# Reading an Antibody Interface with a CsbD-like Protein

A methionine flanked by lysines sits on a helix of the target, a bacterial CsbD-like domain-containing protein, offering a hydrophobic foothold on a highly charged surface. The binder is an antibody Fv. All structures and binding changes here are computational predictions, not experimental observations.

Target sequence: MNWEQIQGQWKQLKGKLKMKWGKLTDDDLDFIAGQKDVLVGKIQERYGLQKEEALRQVEEWNSTLGKESVSETEAERDRKLRQAS

Starting design: VH: QVQLQQSGPRLVRPSQTLSLTCAISGDSVSNTDAAWSWIRQSPSRGLEWLGRTKYVFKWENDYAVSVKSRITVNPDTSRNQFTLQLNSVTPEDTALYYCARSAFKPYGLSGASFDYWGQGTLVTVSS VL: QSALTQPASVSGSPGQSITISCTGTSSDLGDGDFVNWYQQHPDKAPKVLLYEVSKRASGVSSRFSGSKSGNTASLTISGLQAEDQADYHCSSLGDDGNLVFGGGTKLTVL

Binder residues are marked heavy or light and numbered sequentially along each chain, not by an antibody scheme. Each mutant is built from, and compared with, the best design so far, called the incumbent.

## 1. Heavy K105G and heavy A112G

Q: What do heavy K105G and A112G together do to complex formation?

A: It is predicted to be strongly disfavoured, so the start remains the incumbent. In CDR-H3, heavy Lys105 grazes target Tyr47, and heavy Ala112 shares a backbone hydrogen bond with target Met19. The mutant cannot be placed reliably on the target. Two added glycines may make the loop too flexible, though their effects cannot be separated.

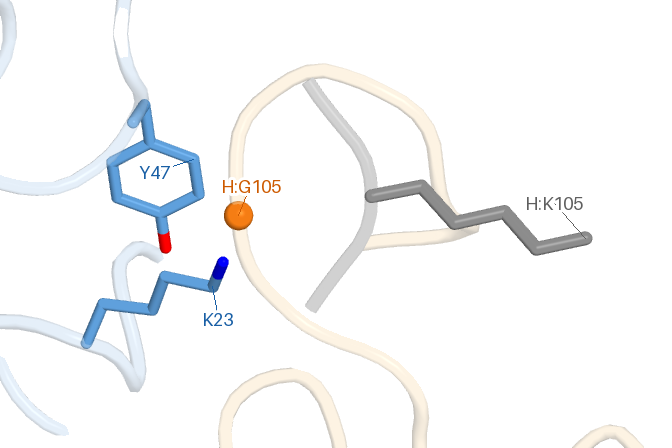
Heavy K105G, overlaid on the earlier pose, with the old side chain gray, the new residue orange and target Lys23 and Tyr47 blue. Here and below, any dashes link polar atoms that lie close in one sampled model; some don't hold up in repeat predictions, and the text doesn't count them.

## 2. Heavy F104H and light L93I

Q: Does pairing heavy F104H with light L93I affect binding?

A: It doesn't appear to in the model, and neither is kept. In CDR-H3, histidine retains phenylalanine's contact with target Gly22 but loses Lys23. In CDR-L3, isoleucine rests against target Lys16 and Met19, as leucine does. Heavy Ala112 loses its backbone bond. A level result could conceal opposing effects.

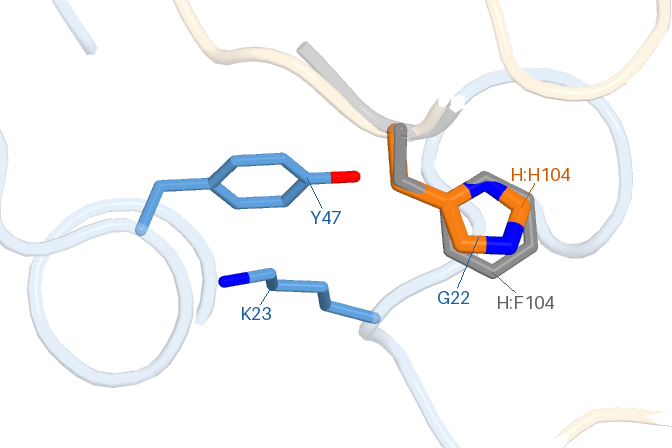
Heavy F104H beside target Gly22, Lys23 and Tyr47.

## 3. Light L93V

Q: Is light L93V harmful or helpful to the complex?

A: Helpful, by prediction, and this mutant becomes the incumbent. Valine keeps leucine's contacts with target Lys16 and Met19. Heavy Glu60 gains contact with target Asp26, while heavy Arg52, Pro106 and Ala112 lose hydrogen bonds. The shorter side chain may fit more comfortably, but the contacts alone do not explain the gain.

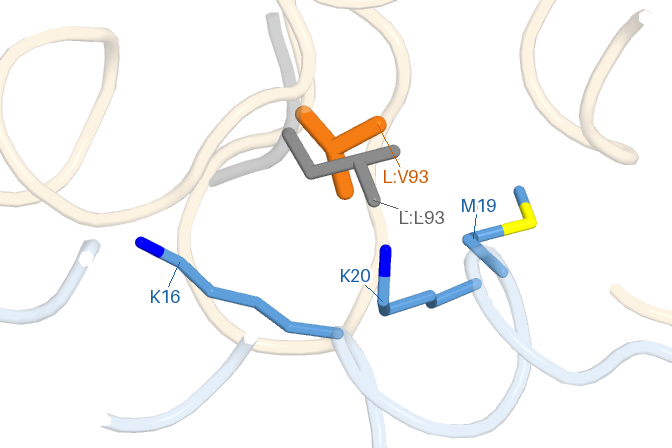
Light L93V beside target Lys16, Met19 and Lys20.

## 4. Heavy K54Y and light L29I

Q: Does the mutant with heavy K54Y and light L29I bind less or more avidly than the incumbent?

A: Far less avidly, the model predicts, and both are dropped. Heavy Lys54 in CDR-H2 hydrogen-bonds to the backbone of target Gly22 and Leu24, whereas light Leu29 in CDR-L1 has no lasting target contact. The mutant yields no trustworthy pose. Losing the lysine's amine is a plausible cause, although the light substitution could also disturb its own loop.

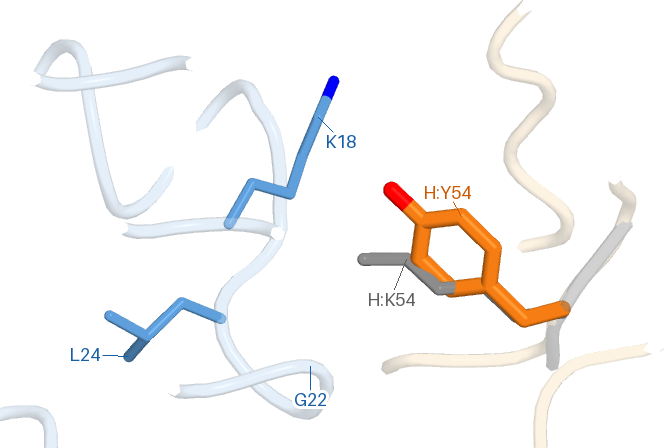
Heavy K54Y, overlaid on the earlier pose, with target Lys18, Gly22 and Leu24.

## 5. Light D31T

Q: Is the light D31T version a better binder than the incumbent?

A: No, it is predicted to be poorer and is set aside. Light Asp31 in CDR-L1 hydrogen-bonds to the backbone of target Gly66. Threonine instead lies against target Leu65 and bonds through its backbone to Lys16. Light Val93 and Asp95 also gain contacts, yet these apparently cannot replace the aspartate's bond or charge.

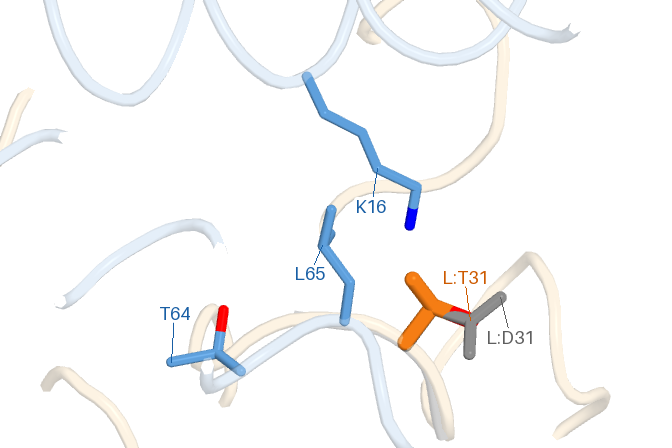
Light D31T with target Lys16, Thr64 and Leu65, the old binder overlaid on the new pose.

## 6. Light G32L

Q: Suppose light G32L is swapped in. Is that an upgrade for binding?

A: No, it is a predicted downgrade, so glycine stays. Light Gly32 in CDR-L1 forms a backbone-to-backbone hydrogen bond with target Thr64, which leucine merely brushes. Having no side chain probably lets the loop approach closely enough to bond.

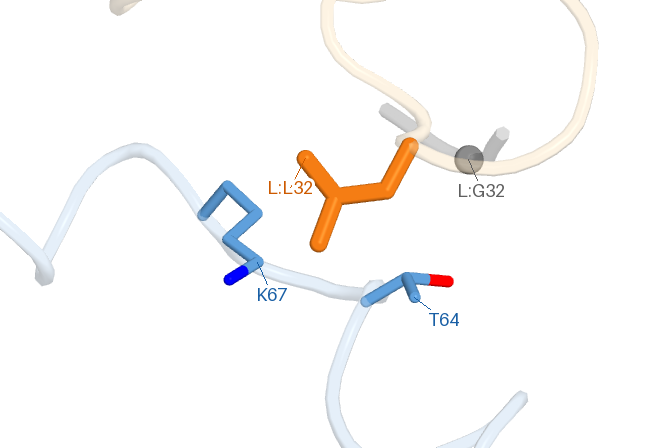
Light G32L with target Thr64 and Lys67, the old binder overlaid on the new pose.

## 7. Heavy F104H

Q: What does heavy F104H alone do to complex formation?

A: It is predicted to be disfavoured, and the incumbent stands. Phenylalanine covers target Gly22 and Lys23, while histidine reaches only Gly22. Heavy Glu60 loses its packing against target Asp26, although light Glu52 gains a salt bridge to target Lys20. In this setting, the smaller, more polar ring seems to sacrifice useful packing.

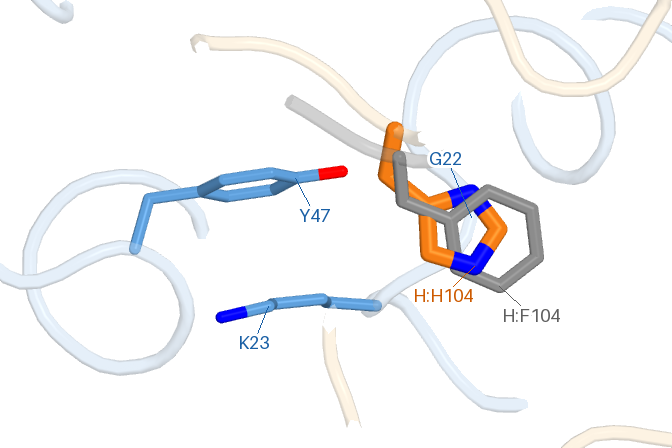
Heavy F104H near target Gly22, Lys23 and Tyr47.

## 8. Heavy P106F

Q: Does heavy P106F affect how the antibody binds?

A: It seems to: modelled binding weakens, and proline is retained. In the incumbent, this CDR-H3 proline sits against target Tyr47; phenylalanine meets target Leu49 instead. Proline restricts the backbone, so replacing it may cost loop shape as well as the tyrosine contact.

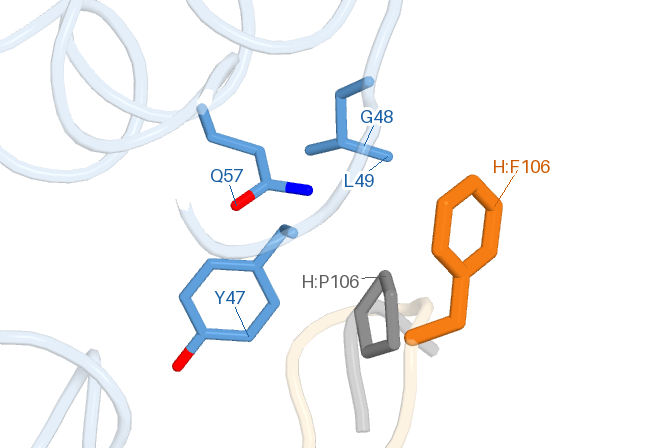
Heavy P106F with target Tyr47, Gly48, Leu49 and Gln57.

## 9. Light D33S

Q: Is light D33S harmful or helpful to the complex?

A: Neither; it is computed to be roughly neutral and is not adopted. Light Asp33 in CDR-L1 forms a salt bridge with target Lys20 and contacts Thr64, while serine only skims target Lys16. Compensation may come from elsewhere: light Glu52 pairs with target Lys20, light Phe34 meets target Trp61, and heavy Pro106 bonds to target Gln57.

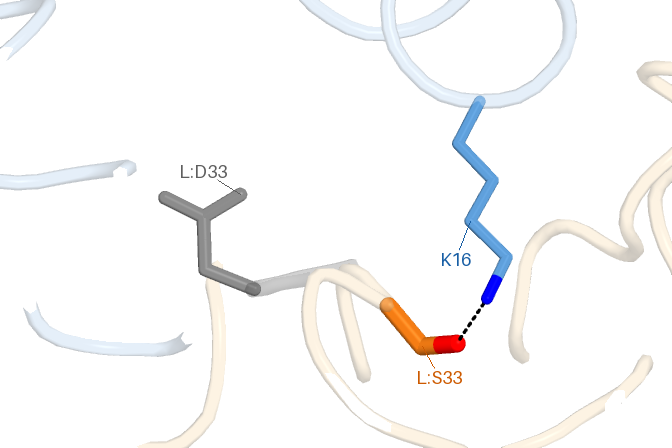
Light D33S with target Lys16, the old binder overlaid on the new pose.

## 10. Heavy F57S and heavy F104H

Q: With heavy F57S and F104H, does the antibody bind less or more avidly?

A: More avidly, by prediction, and both enter the incumbent. In CDR-H2, serine gives up phenylalanine's packing against target Arg46. Heavy His104 now hydrogen-bonds to the backbone of target Gly22 and nestles against Gly22, Lys23 and Tyr47, while light Glu52 pairs with target Lys20. Since F104H alone fares worse, removing bulk at heavy 57 may let histidine settle differently. F57S is not tested alone, so its share is uncertain.

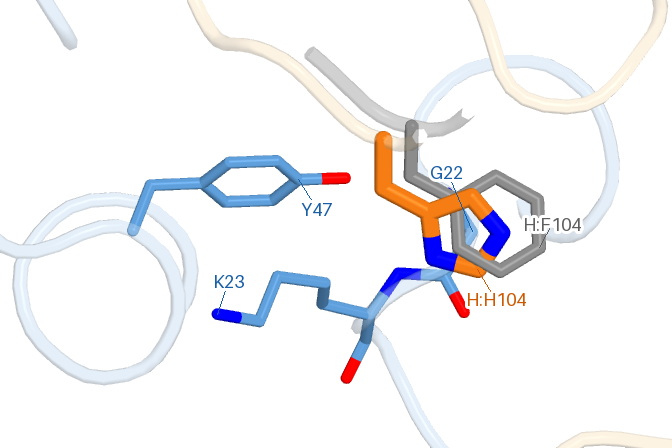
Heavy F104H with target Gly22, Lys23 and Tyr47.

## 11. Light K55Y

Q: Is the light K55Y version a better binder than the incumbent?

A: No, they are predicted to be on par, and lysine stays. Light Lys55 in CDR-L2 hardly reaches target Glu60, and tyrosine finds no consistent partner. The pose shifts, and heavy Asp62 nears the like-charged target Asp26. Light 55 appears peripheral in this design.

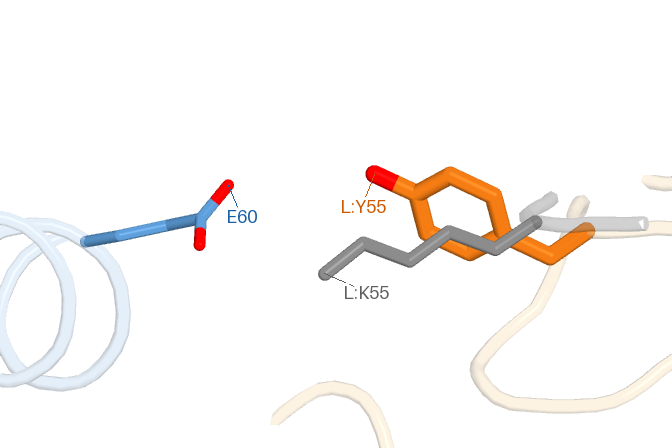
Light K55Y with target Glu60.

## 12. Heavy H104Y and light G32N

Q: Suppose heavy H104Y and light G32N go in together. Is that an upgrade?

A: No, a downgrade is predicted, and neither is kept. Tyrosine touches target Gly22 but lacks histidine's hydrogen bond and its contacts with Lys23 and Tyr47. Asparagine loses glycine's backbone bond to target Thr64 and only grazes Lys16. Either loss could be responsible.

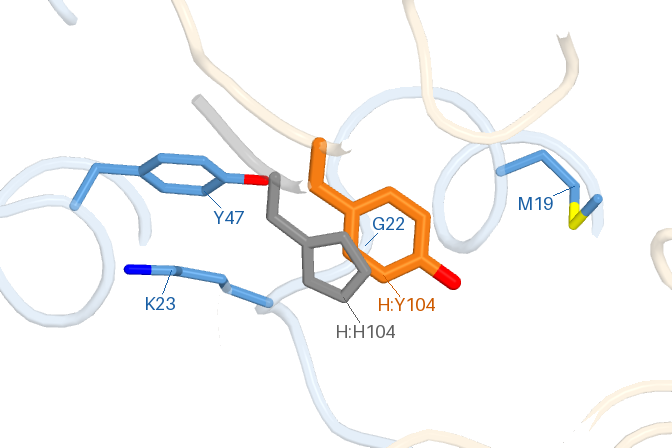
Heavy H104Y with target Met19, Gly22, Lys23 and Tyr47.

## 13. Light G32P

Q: What is the outcome of light G32P for complex formation?

A: It is predicted to be disfavoured, so glycine remains. The backbone bond to target Thr64 disappears. Light Asp31 and Phe34 gain contacts, while light Asp33, Glu52 and Val93 lose some. Proline lacks an amide hydrogen, but leucine and asparagine have one and also lose the bond, suggesting that glycine's size or backbone freedom is what matters.

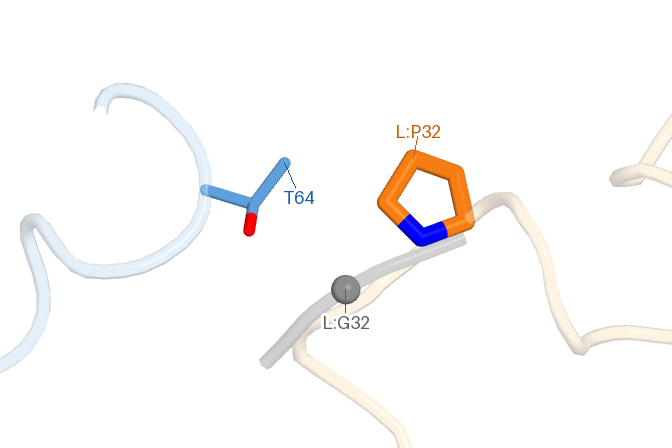
Light G32P with target Thr64, the old binder overlaid on the new pose.

## 14. Heavy S57D

Q: Does heavy S57D affect how the antibody binds?

A: It seems to: predicted binding improves, making this mutant the incumbent. Serine scarcely reaches target Thr25 and Arg46, whereas aspartate forms a salt bridge with Arg46. A short carboxylate complements the arginine's positive charge without restoring phenylalanine's bulk. That apparently outweighs heavy Asp62 moving near target Asp26.

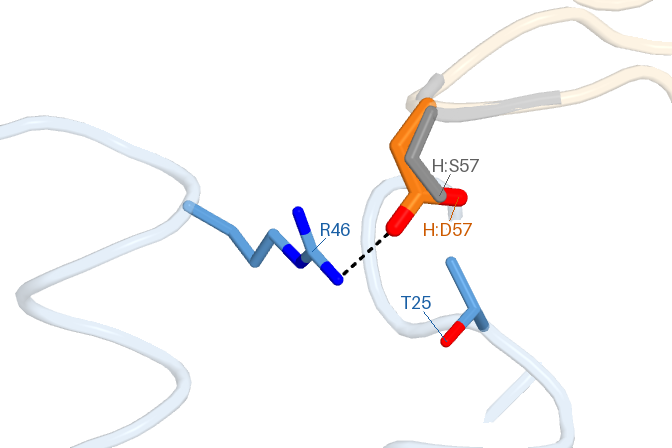
Heavy S57D with target Thr25 and Arg46.

## 15. Heavy K54Y and heavy G111A

Q: Are heavy K54Y and G111A together harmful or helpful?

A: Very harmful, the model predicts, and the incumbent holds. Tyrosine hydrogen-bonds to target Lys18 but forfeits lysine's bonds to the Gly22 and Leu24 backbone. Heavy Glu60 also loses its salt bridge to target Lys18 and its hold on Asp26. In CDR-H3, alanine presses against target Met19, which glycine only brushes. Both mutants containing K54Y fall sharply, which implicates that substitution without isolating it.

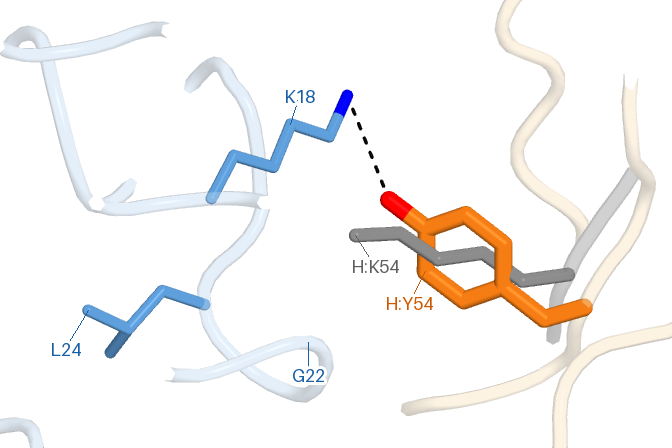
Heavy K54Y with target Lys18, Gly22 and Leu24.

## The final design and what the target favours

The best design is mutant 14, carrying light L93V, heavy F57D and heavy F104H relative to the start. It is predicted to bind far better than the start, with moderate confidence in the modelled interface.

Final design: VH: QVQLQQSGPRLVRPSQTLSLTCAISGDSVSNTDAAWSWIRQSPSRGLEWLGRTKYVDKWENDYAVSVKSRITVNPDTSRNQFTLQLNSVTPEDTALYYCARSAHKPYGLSGASFDYWGQGTLVTVSS VL: QSALTQPASVSGSPGQSITISCTGTSSDLGDGDFVNWYQQHPDKAPKVLLYEVSKRASGVSSRFSGSKSGNTASLTISGLQAEDQADYHCSSVGDDGNLVFGGGTKLTVL

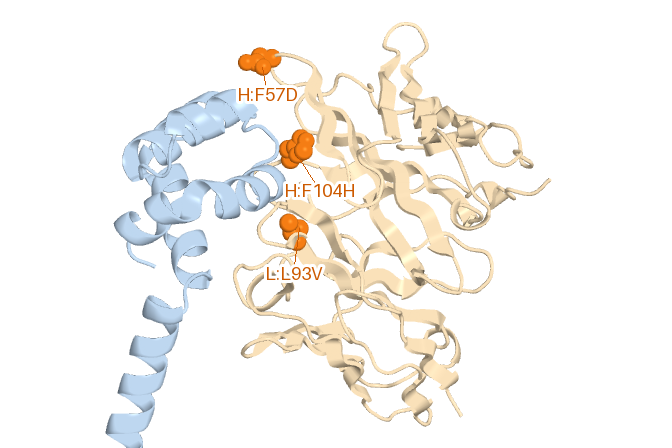
The final complex, with the target pale blue, the binder pale orange and side chains that differ from the start as orange spheres.

The predictions favour a binder that grips the target loop from Gly22 to Thr25. Lysine at heavy 54 donates hydrogen bonds to its backbone, and histidine at heavy 104 fits alongside when heavy 57 is small. Aspartate does best of the residues tried at heavy 57, pairing with target Arg46. Around these, heavy Asp33 pairs with target Lys23, heavy Lys58 with target Asp27, and heavy Glu60 and Asp62 with target Lys18, though none of these is varied.

On the light chain, the predictions favour compact, hydrophobic valine at 93 against target Lys16 and Met19, aspartate at 31, and glycine at 32 beside target Thr64. Light 33 and 55 appear more tolerant. The models argue against adding a side chain at light 32, replacing heavy Pro106 with a bulky ring, putting glycines at both heavy 105 and 112, and probably trading heavy Lys54 for tyrosine.